The target is 50S ribosomal protein L19 from Candidatus Rokubacteria bacterium.

Target sequence: MAKPKPEKKPATPATSRVLPMELKIGDRLVDETGEREVVGRPYTTAGGKNVRVRVQRIGEPGSRHLRTWGAHERISVKRTTAEEGKR

Starting antibody Fv, with heavy (H:) and light (L:) chains each numbered sequentially: VH: EVQLVQSGAEVKKPGSSVKVSCKASGGIFSDSDISWVRQAPGQGLEWMGVIILLLGITNYAQKFQGRVTITADESTSTAYMELSSLRSEDTAVYYCARKPKNFAALLSWGQGTLVTVSS VL: NFMLTQPHSVSESPGKTVTISCTRSSGSISINDIQWYQQRPGSAPTTVIYEDEWRLSGVPDRFSGSIDSSSNSASLTISGLKTEDEADYYCQSYDYDKIIFVFGGGTKLTVL

The predicted pose of the binder on its target:
């Protein structure tokens, strides 16, 4: 299936508010400690109450670690549209 | 980086109340969860409660339920902790500490406020 | 609710390595991230480790955090001990569901 067209602001990642289980590989997490990229699939722990996901600092594979959120949290991510750079 | 500055030391009599302030600067105040943690002389850290500013929700440790009230004033970027019915065992240093939204860590700590309760 | 238990004190010589444990009483240690705070005498606590193993900016790389699922514990390891590392250390966990903070009892580190 063809990827959707990018948003009207090309090359700028869209900001989304998602549940932690909705995180996708490549999502960018920006907070007071810096920017991280999701590098693994999210999974539940604590009987579905928590979600863990593997993240890393951008371009630093040696910085991989696990982050945990409550499964009900709404988190802000920057998600690049599927058509970046193809045009 | 967020900095937290607390109000000055207080001396109180048993049965009275104390209200400690915690002013935040730097960062976005409304994205903060402000916890209050106390430390009696020679003792460890004891969590008292938290206010989740984005949601306006408070939660208190069972030990302090009914005696503690945590509030905030967004216009001044200030959180408050009020402890009532003071006893001598409430003598402690009271800290505010900030957890950013969607973190588990207290990343900023106030300098502490000594409250002495003596007759 | 669960508790976090730490040894009351540990000591070690300068240049050596020390490990401070933090054991969770119920439920898996992996359920909630573990933080570590340093409190020097007369000072407010400062954050050393968050998210089990991640150092806060400015914290020397001789500080590290780890989780051991088999003993249901977290550990703070300080290598190359310096006299300035003499402080109280607290582990902490946050329960997203119940909105509570749990602190360990604290460990006094003596560097002698």
């Amino acid at each position: 299936m063809a990827k959707p067209k990018p948003e009207k602001k090309p090359a700028t990642p869209a900001t989304s508010r998602v549940l932690p289980m909705e995180l996708k590989i490549g999502d960018r997490l920006v907070d007071e400690t810096g920017e991280r990229e999701v590098v693994g699939r999210p999974y539940t722990t604590a009987g579905g109450k928590n979600v863990r996901v593997r993240v890393q600092r951008i371009g630093e594979p040696g910085s991989r670690h696990l982050r945990t959120w409550g499964a009900h949290e709404r988190i802000s991510v920057k998600r690049t549209t599927a058509e970046e750079g193809k045009r | 980086e967020v900095q937290l500055v607390q109000s000055g030391a207080e001396v109180k009599k048993p049965g009275s109340s104390v209200k400690v302030s915690c002013k935040a600067s730097g960062g976005i105040f409304s994205d903060s969860d402000i916890s209050w943690v106390r430390q009696a002389p020679g003792q460890g850290l004891e969590w008292m409660g938290v206010i989740i500013l984005l949601l306006g929700i408070t939660n208190y440790a069972q030990k302090f339920q009914g005696r503690v009230t945590i509030t905030a004033d967004e216009s001044t970027s200030t959180a408050y902790m009020e402890l009532s019915s003071l006893r001598s065992e409430d003598t402690a240093v009271y800290y505010c500490a900030r957890k950013p939204k969607n973190f588990a860590a207290l990343l900023s700590w106030g300098q502490g406020t000594l409250v002495t309760v003596s007759s | 609710n669960f508790m976090l238990t730490q040894p009351h004190s540990v000591s070690e010589s300068p240049g050596k390595t020390v490990t401070i444990s933090c054991t969770r009483s119920s439920g898996s240690i992996s359920i909630n991230d573990i933080q570590w705070y340093q409190q020097r005498p007369g000072s407010a606590p400062t954050t050393v480790i968050y998210e089990d193993e991640w150092r806060l900016s400015g914290v020397p790389d001789r500080f590290s955090g780890s989780i051991d699922s088999s003993s249901n514990s977290a550990s703070l390891t300080i290598s190359g001990l310096k006299t300035e590392d003499e402080a109280d250390y607290y582990c902490q966990s946050y329960d997203y569901d119940k909105i509570i903070f749990v602190f360990g009892g604290g460990t006094k580190l003596t560097v002698l």

No experiment stands behind these structures and binding outcomes; all are computed predictions.

## Trial 1: Aromatics around CDR-L2

The starting design is changed by L:Y50N/L:W54S, and predicted binding is greatly impaired. Framework residue L:Y50 hydrogen-bonds to target T33 and R36, while L:W54 in CDR-L2 lies against target R36, R57, S63 and H65. Shorter polar side chains probably cannot span this surface, but the variant has no reliable pose and neither mutation can be blamed alone.

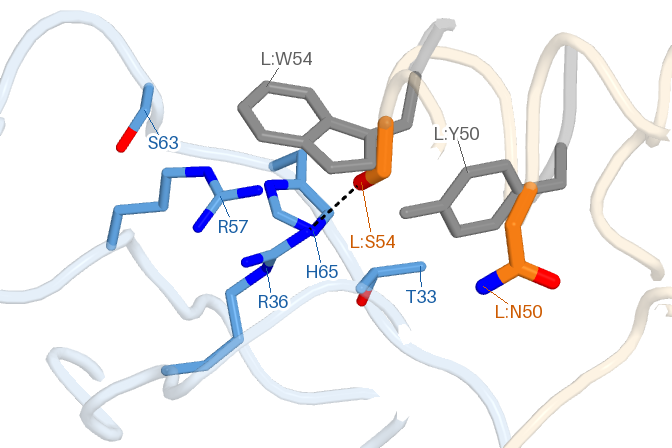
L:Y50N/L:W54S near target T33, R36, R57 and H65, with old side chains gray, new ones orange and target residues blue. Throughout, dashed lines are the polar contacts of just the one model drawn; only those that persist from model to model count as bonds in the text.

## Trial 2: A larger ring in CDR-H3

With H:F103W, the binder is predicted to bind far more weakly than the start, still the best design so far. H:F103 rests on target D31 and T33. Tryptophan remains aromatic but may be too bulky here, an inference that the uncertain complex cannot confirm.

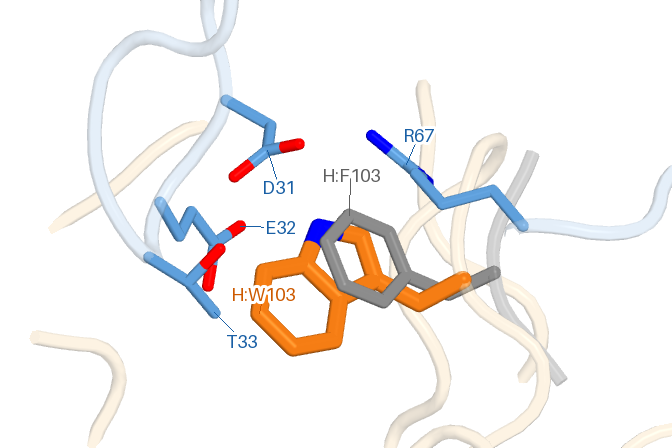
H:F103W, laid onto the earlier pose, beside target D31, E32, T33 and R67.

## Trial 3: Polar residues in both chains

With H:N102S/L:S30E in place, the binder is expected to bind much worse. H:N102 in CDR-H3 makes a backbone hydrogen bond to target W69, bonds to target E73 and touches target I75. L:S30 in CDR-L1 makes a backbone hydrogen bond to target R52. Serine may be too short to replace the asparagine, but no dependable structure emerges, and the two effects cannot be separated.

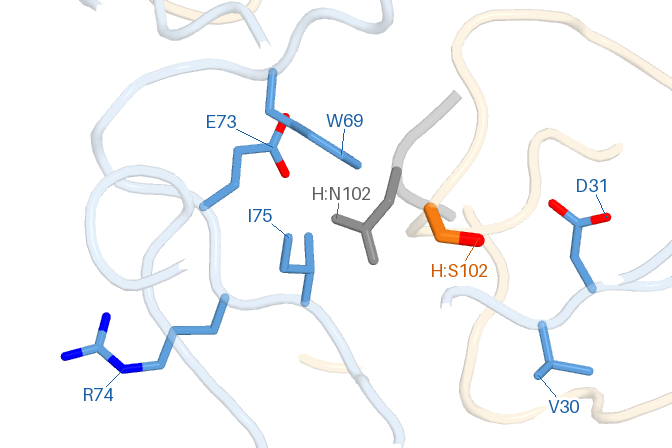
H:N102S among target W69, E73, R74 and I75.

## Trial 4: Charges in CDR-L1 and CDR-L2

For L:S30D/L:E53R, the model expects binding to fall sharply. L:S30 bonds to target R52 through its backbone, and L:E53 lies against target H65. The new arginine may be unwelcome near this arginine-rich surface, though the aspartate could also contribute. Their new contacts are unresolved.

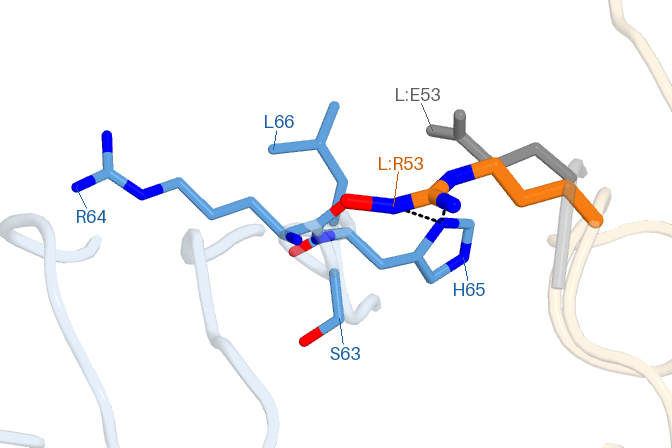
L:E53R beside target S63, R64, H65 and L66.

## Trial 5: Aliphatic for aromatic

On the prediction, L:W54I/L:Y96M is a large loss for binding. L:W54 covers the patch around target H65, while L:Y96 in CDR-L3 lies across target T68, W69, G70 and E73 and hydrogen-bonds to the T68 backbone. The variant cannot be placed reliably. Hydrophobic character alone seems insufficient at one or both positions.

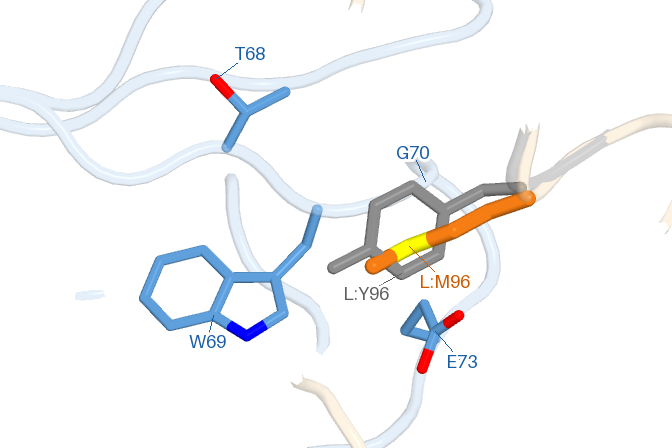
L:Y96M, laid onto the earlier pose, with target T68, W69, G70 and E73.

## Trial 6: Tryptophan with histidine

The binder is changed by H:F103W/L:E53H, and a severe predicted impairment follows. H:F103 touches target D31 and T33, and L:E53 touches target H65; where their replacements sit is uncertain. H:F103W causes a large drop alone, so this trial shows only that the histidine does not rescue it. The start remains the best design so far.

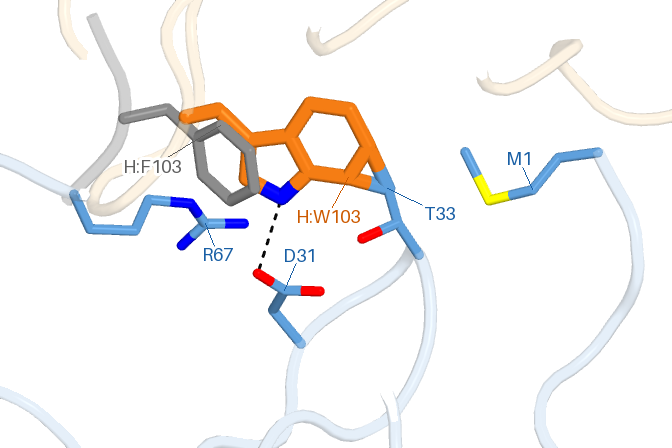
H:F103W near target D31, T33 and R67.

## Trial 7: A hydroxyl in CDR-L3

With L:Y96F, the binder is predicted to bind more strongly than the best design so far. Phenylalanine keeps the packing against target T68, W69, G70 and E73 but gives up the hydrogen bond to the T68 backbone. H:N102 also loses contact with target I75.

The contacts do not explain the gain. Possibly the hydroxyl's bond does not repay the cost of removing it from water. L:Y96F is carried forward.

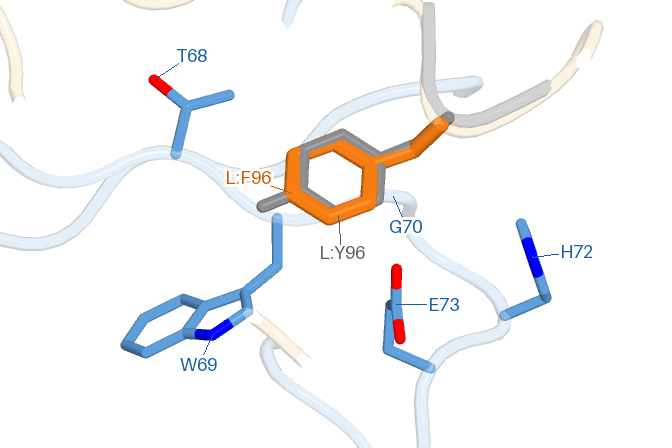
L:Y96F against target T68, W69, G70 and E73.

## Trial 8: A pair of isoleucines

With H:R98I/L:S30I in place, modelled binding is far worse. H:R98 in CDR-H3 forms a salt bridge with target E32, which isoleucine cannot make. A branched side chain might also disturb the backbone bond from L:S30 to target R52. No trustworthy pose is found, and either mutation could be responsible.

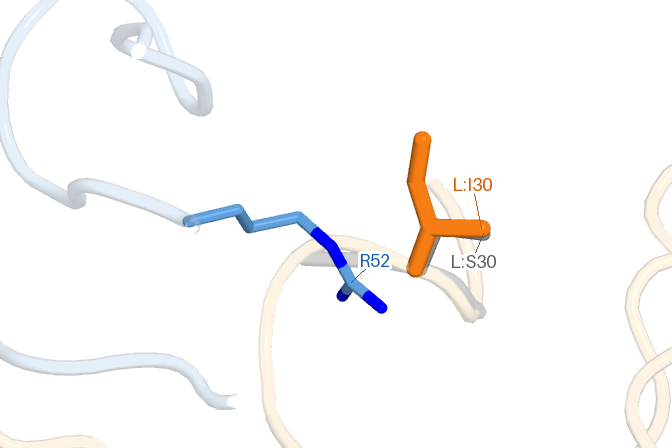
L:S30I, laid onto the earlier pose, beside target R52.

## Trial 9: Tyrosine for asparagine

For H:N102Y, binding is expected to fall steeply. In the best design so far, H:N102 makes backbone hydrogen bonds to target R67 and W69, and also bonds to target E73 and the R74 backbone. A compact amide suits such a polar network, and a large ring probably crowds it, although the variant's placement is uncertain.

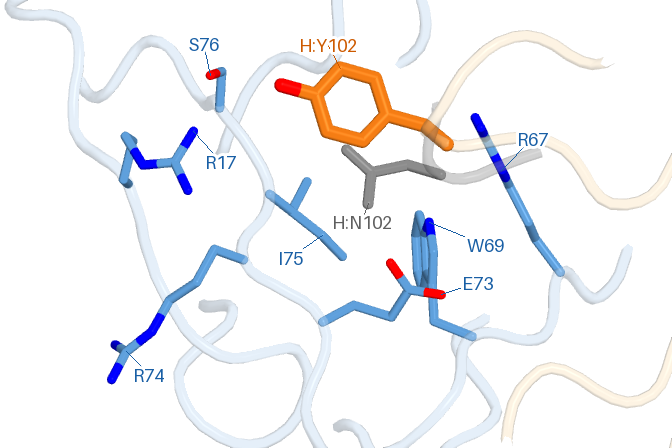
H:N102Y, laid onto the earlier pose, among target R67, W69, E73 and R74.

## Trial 10: Flexible side chains in CDR-H3

H:P100L/H:F103M amounts to a predicted loss for binding. Leucine retains the proline's contact with target E32, while methionine touches target T33 and R67 but not D31. The binder shifts: H:N102 loses its hydrogen bonds to target W69 and E73, and instead leans on W69.

L:Y50 gains contact with target R57, and H:K101 moves away from the like charge of target R17, but these apparently do not compensate. Losing either the proline's rigidity or the aromatic ring could unsettle the loop.

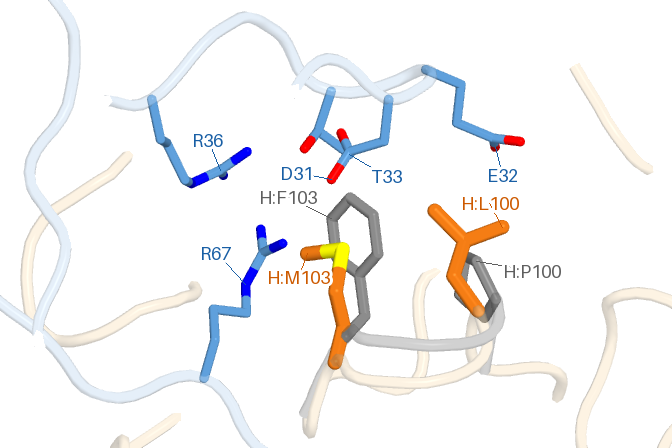
H:P100L/H:F103M near target D31, E32, T33 and R67, with the old binder laid onto the new pose.

## Trial 11: A charge reversal in CDR-L2

The binder is changed by L:D52R, and computed binding is heavily impaired. A salt bridge with target R52 gives way to neighbouring positive charges, making repulsion the likely cause. The disturbance reaches CDR-L1, where L:I31 leaves target A46 and L:D33 loses its hydrogen bonds to target T68. A bond gained between L:Y50 and target R36 is not enough to offset this.

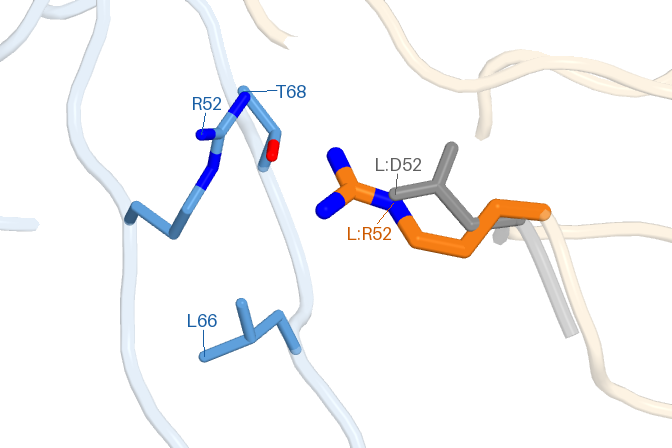
L:D52R beside target R52, L66 and T68.

## Trial 12: Serine in CDR-L3

With L:F96S, the binder is predicted to bind much more weakly than the best design so far. Serine is too small to cover target T68, W69, G70 and E73 as phenylalanine does, and no convincing complex results. Together with L:Y96F, this suggests that the position depends on its ring and has no need of a hydroxyl.

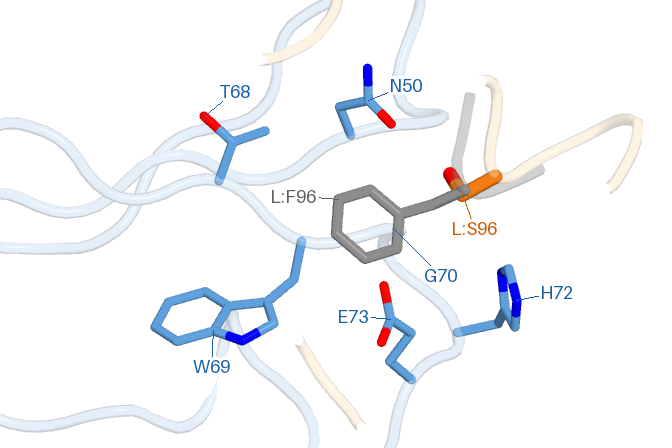
L:F96S near target T68, W69, G70 and E73.

## Trial 13: Glycine and glutamate

With L:D33G/L:W54E in place, the binder is expected to bind far better. Where tryptophan rests on target R57, S63 and H65, glutamate forms salt bridges with target R36 and R57 and both touches and hydrogen-bonds to H65. In CDR-L1, glycine gives up the aspartate's hydrogen bonds to target T68 and only grazes the surface.

Elsewhere, L:I31 gains a backbone bond to target T45, L:Y50 bonds to target R36 and H:N102 regains target I75. H:N102 loses its backbone bond to target R67, and L:E51 loses its bonds to target R36 and H65.

Charge pairing at L:E54 is a plausible explanation, but glycine may also let CDR-L1 settle, and neither is tested alone. Both mutations are carried forward.

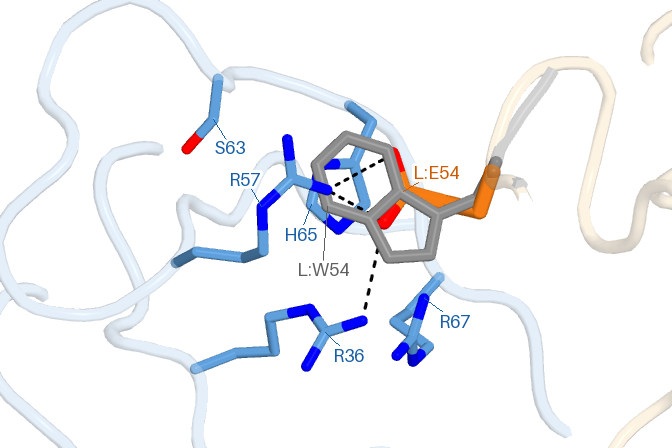
L:W54E among target R36, R57, S63 and H65.

## Trial 14: Aspartate and threonine

For L:I31D/L:E53T, the model expects binding to rise. L:D31 in CDR-L1 keeps the isoleucine's backbone bonds to target T45 and N50 and its contact with A46, adding packing against T45 and a hydrogen bond to the A46 backbone. In CDR-L2, threonine largely withdraws from target H65. L:Y50 gains a bond to target R57, while L:E54 loses its salt bridge with target R36.

The gain may come from giving the target backbone a polar partner, though the threonine's share is unknown. Both mutations are kept.

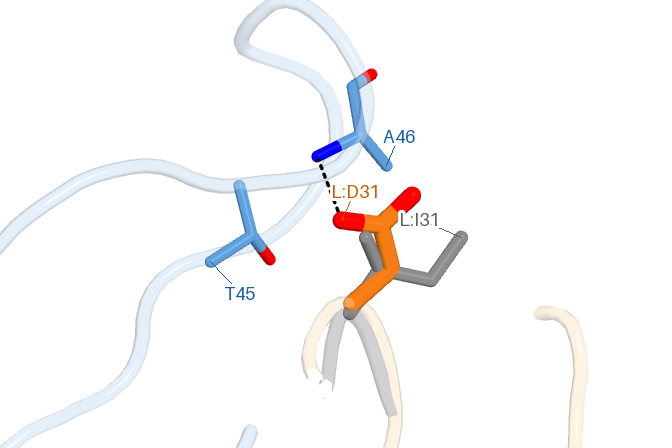
L:I31D beside target T45 and A46.

## Trial 15: Serine in CDR-H3

As modelled, H:F103S is a loss for binding. Phenylalanine here lies against target D31, T33 and R67, whereas serine scarcely reaches R67. H:N102 also loses its bond to target E73, although H:L107 gains contact with target E32. Since both larger and smaller replacements fare worse, phenylalanine appears to match the available space, and it stays.

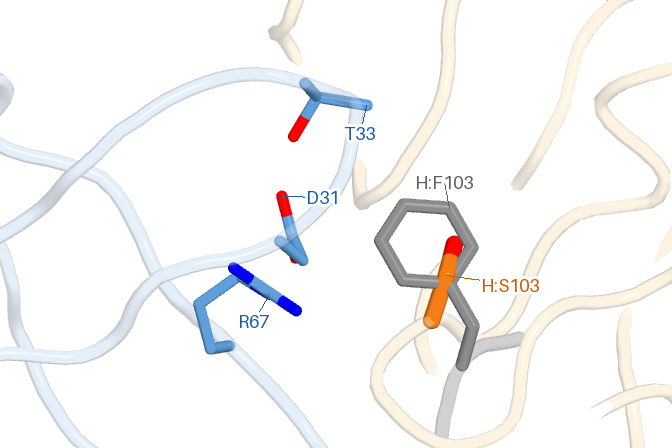
H:F103S near target D31, T33 and R67.

## What the predictions favor

The best design overall carries L:I31D/L:D33G/L:E53T/L:W54E/L:Y96F. It is predicted to bind far better than the start, with a confidently modelled interface.

Final sequence: VH: EVQLVQSGAEVKKPGSSVKVSCKASGGIFSDSDISWVRQAPGQGLEWMGVIILLLGITNYAQKFQGRVTITADESTSTAYMELSSLRSEDTAVYYCARKPKNFAALLSWGQGTLVTVSS VL: NFMLTQPHSVSESPGKTVTISCTRSSGSISDNGIQWYQQRPGSAPTTVIYEDTERLSGVPDRFSGSIDSSSNSASLTISGLKTEDEADYYCQSYDFDKIIFVFGGGTKLTVL

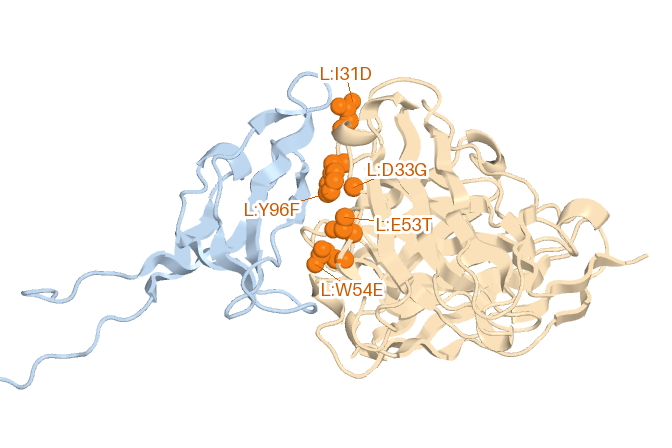
The final complex, with the target pale blue, the binder pale orange and side chains that differ from the start as orange spheres.

The predictions favor an acidic CDR-L2 facing the target's arginines: L:E51 pairs with target R52 and R67, L:D52 with target R52, and L:E54 with target R57. Nearby, L:Y50 hydrogen-bonds to target T33, R36 and R57. Charge matching is local, since L:D97 meets target K49 while the basic H:R98 meets target E32.

They also favor phenylalanine at L:F96, over target T68 to G70, and at H:F103, over target D31 and T33, with a compact amide at H:N102 beside target E73. CDR-L1 works largely through backbone hydrogen bonds and fares best with L:S30, L:D31 and L:G33, though the evidence there comes only from paired mutations.

The changes to avoid, on these predictions, are a positive charge opposite target R52, a bulky ring in place of H:N102, tryptophan in place of H:F103, and shrinking either phenylalanine to a small polar residue.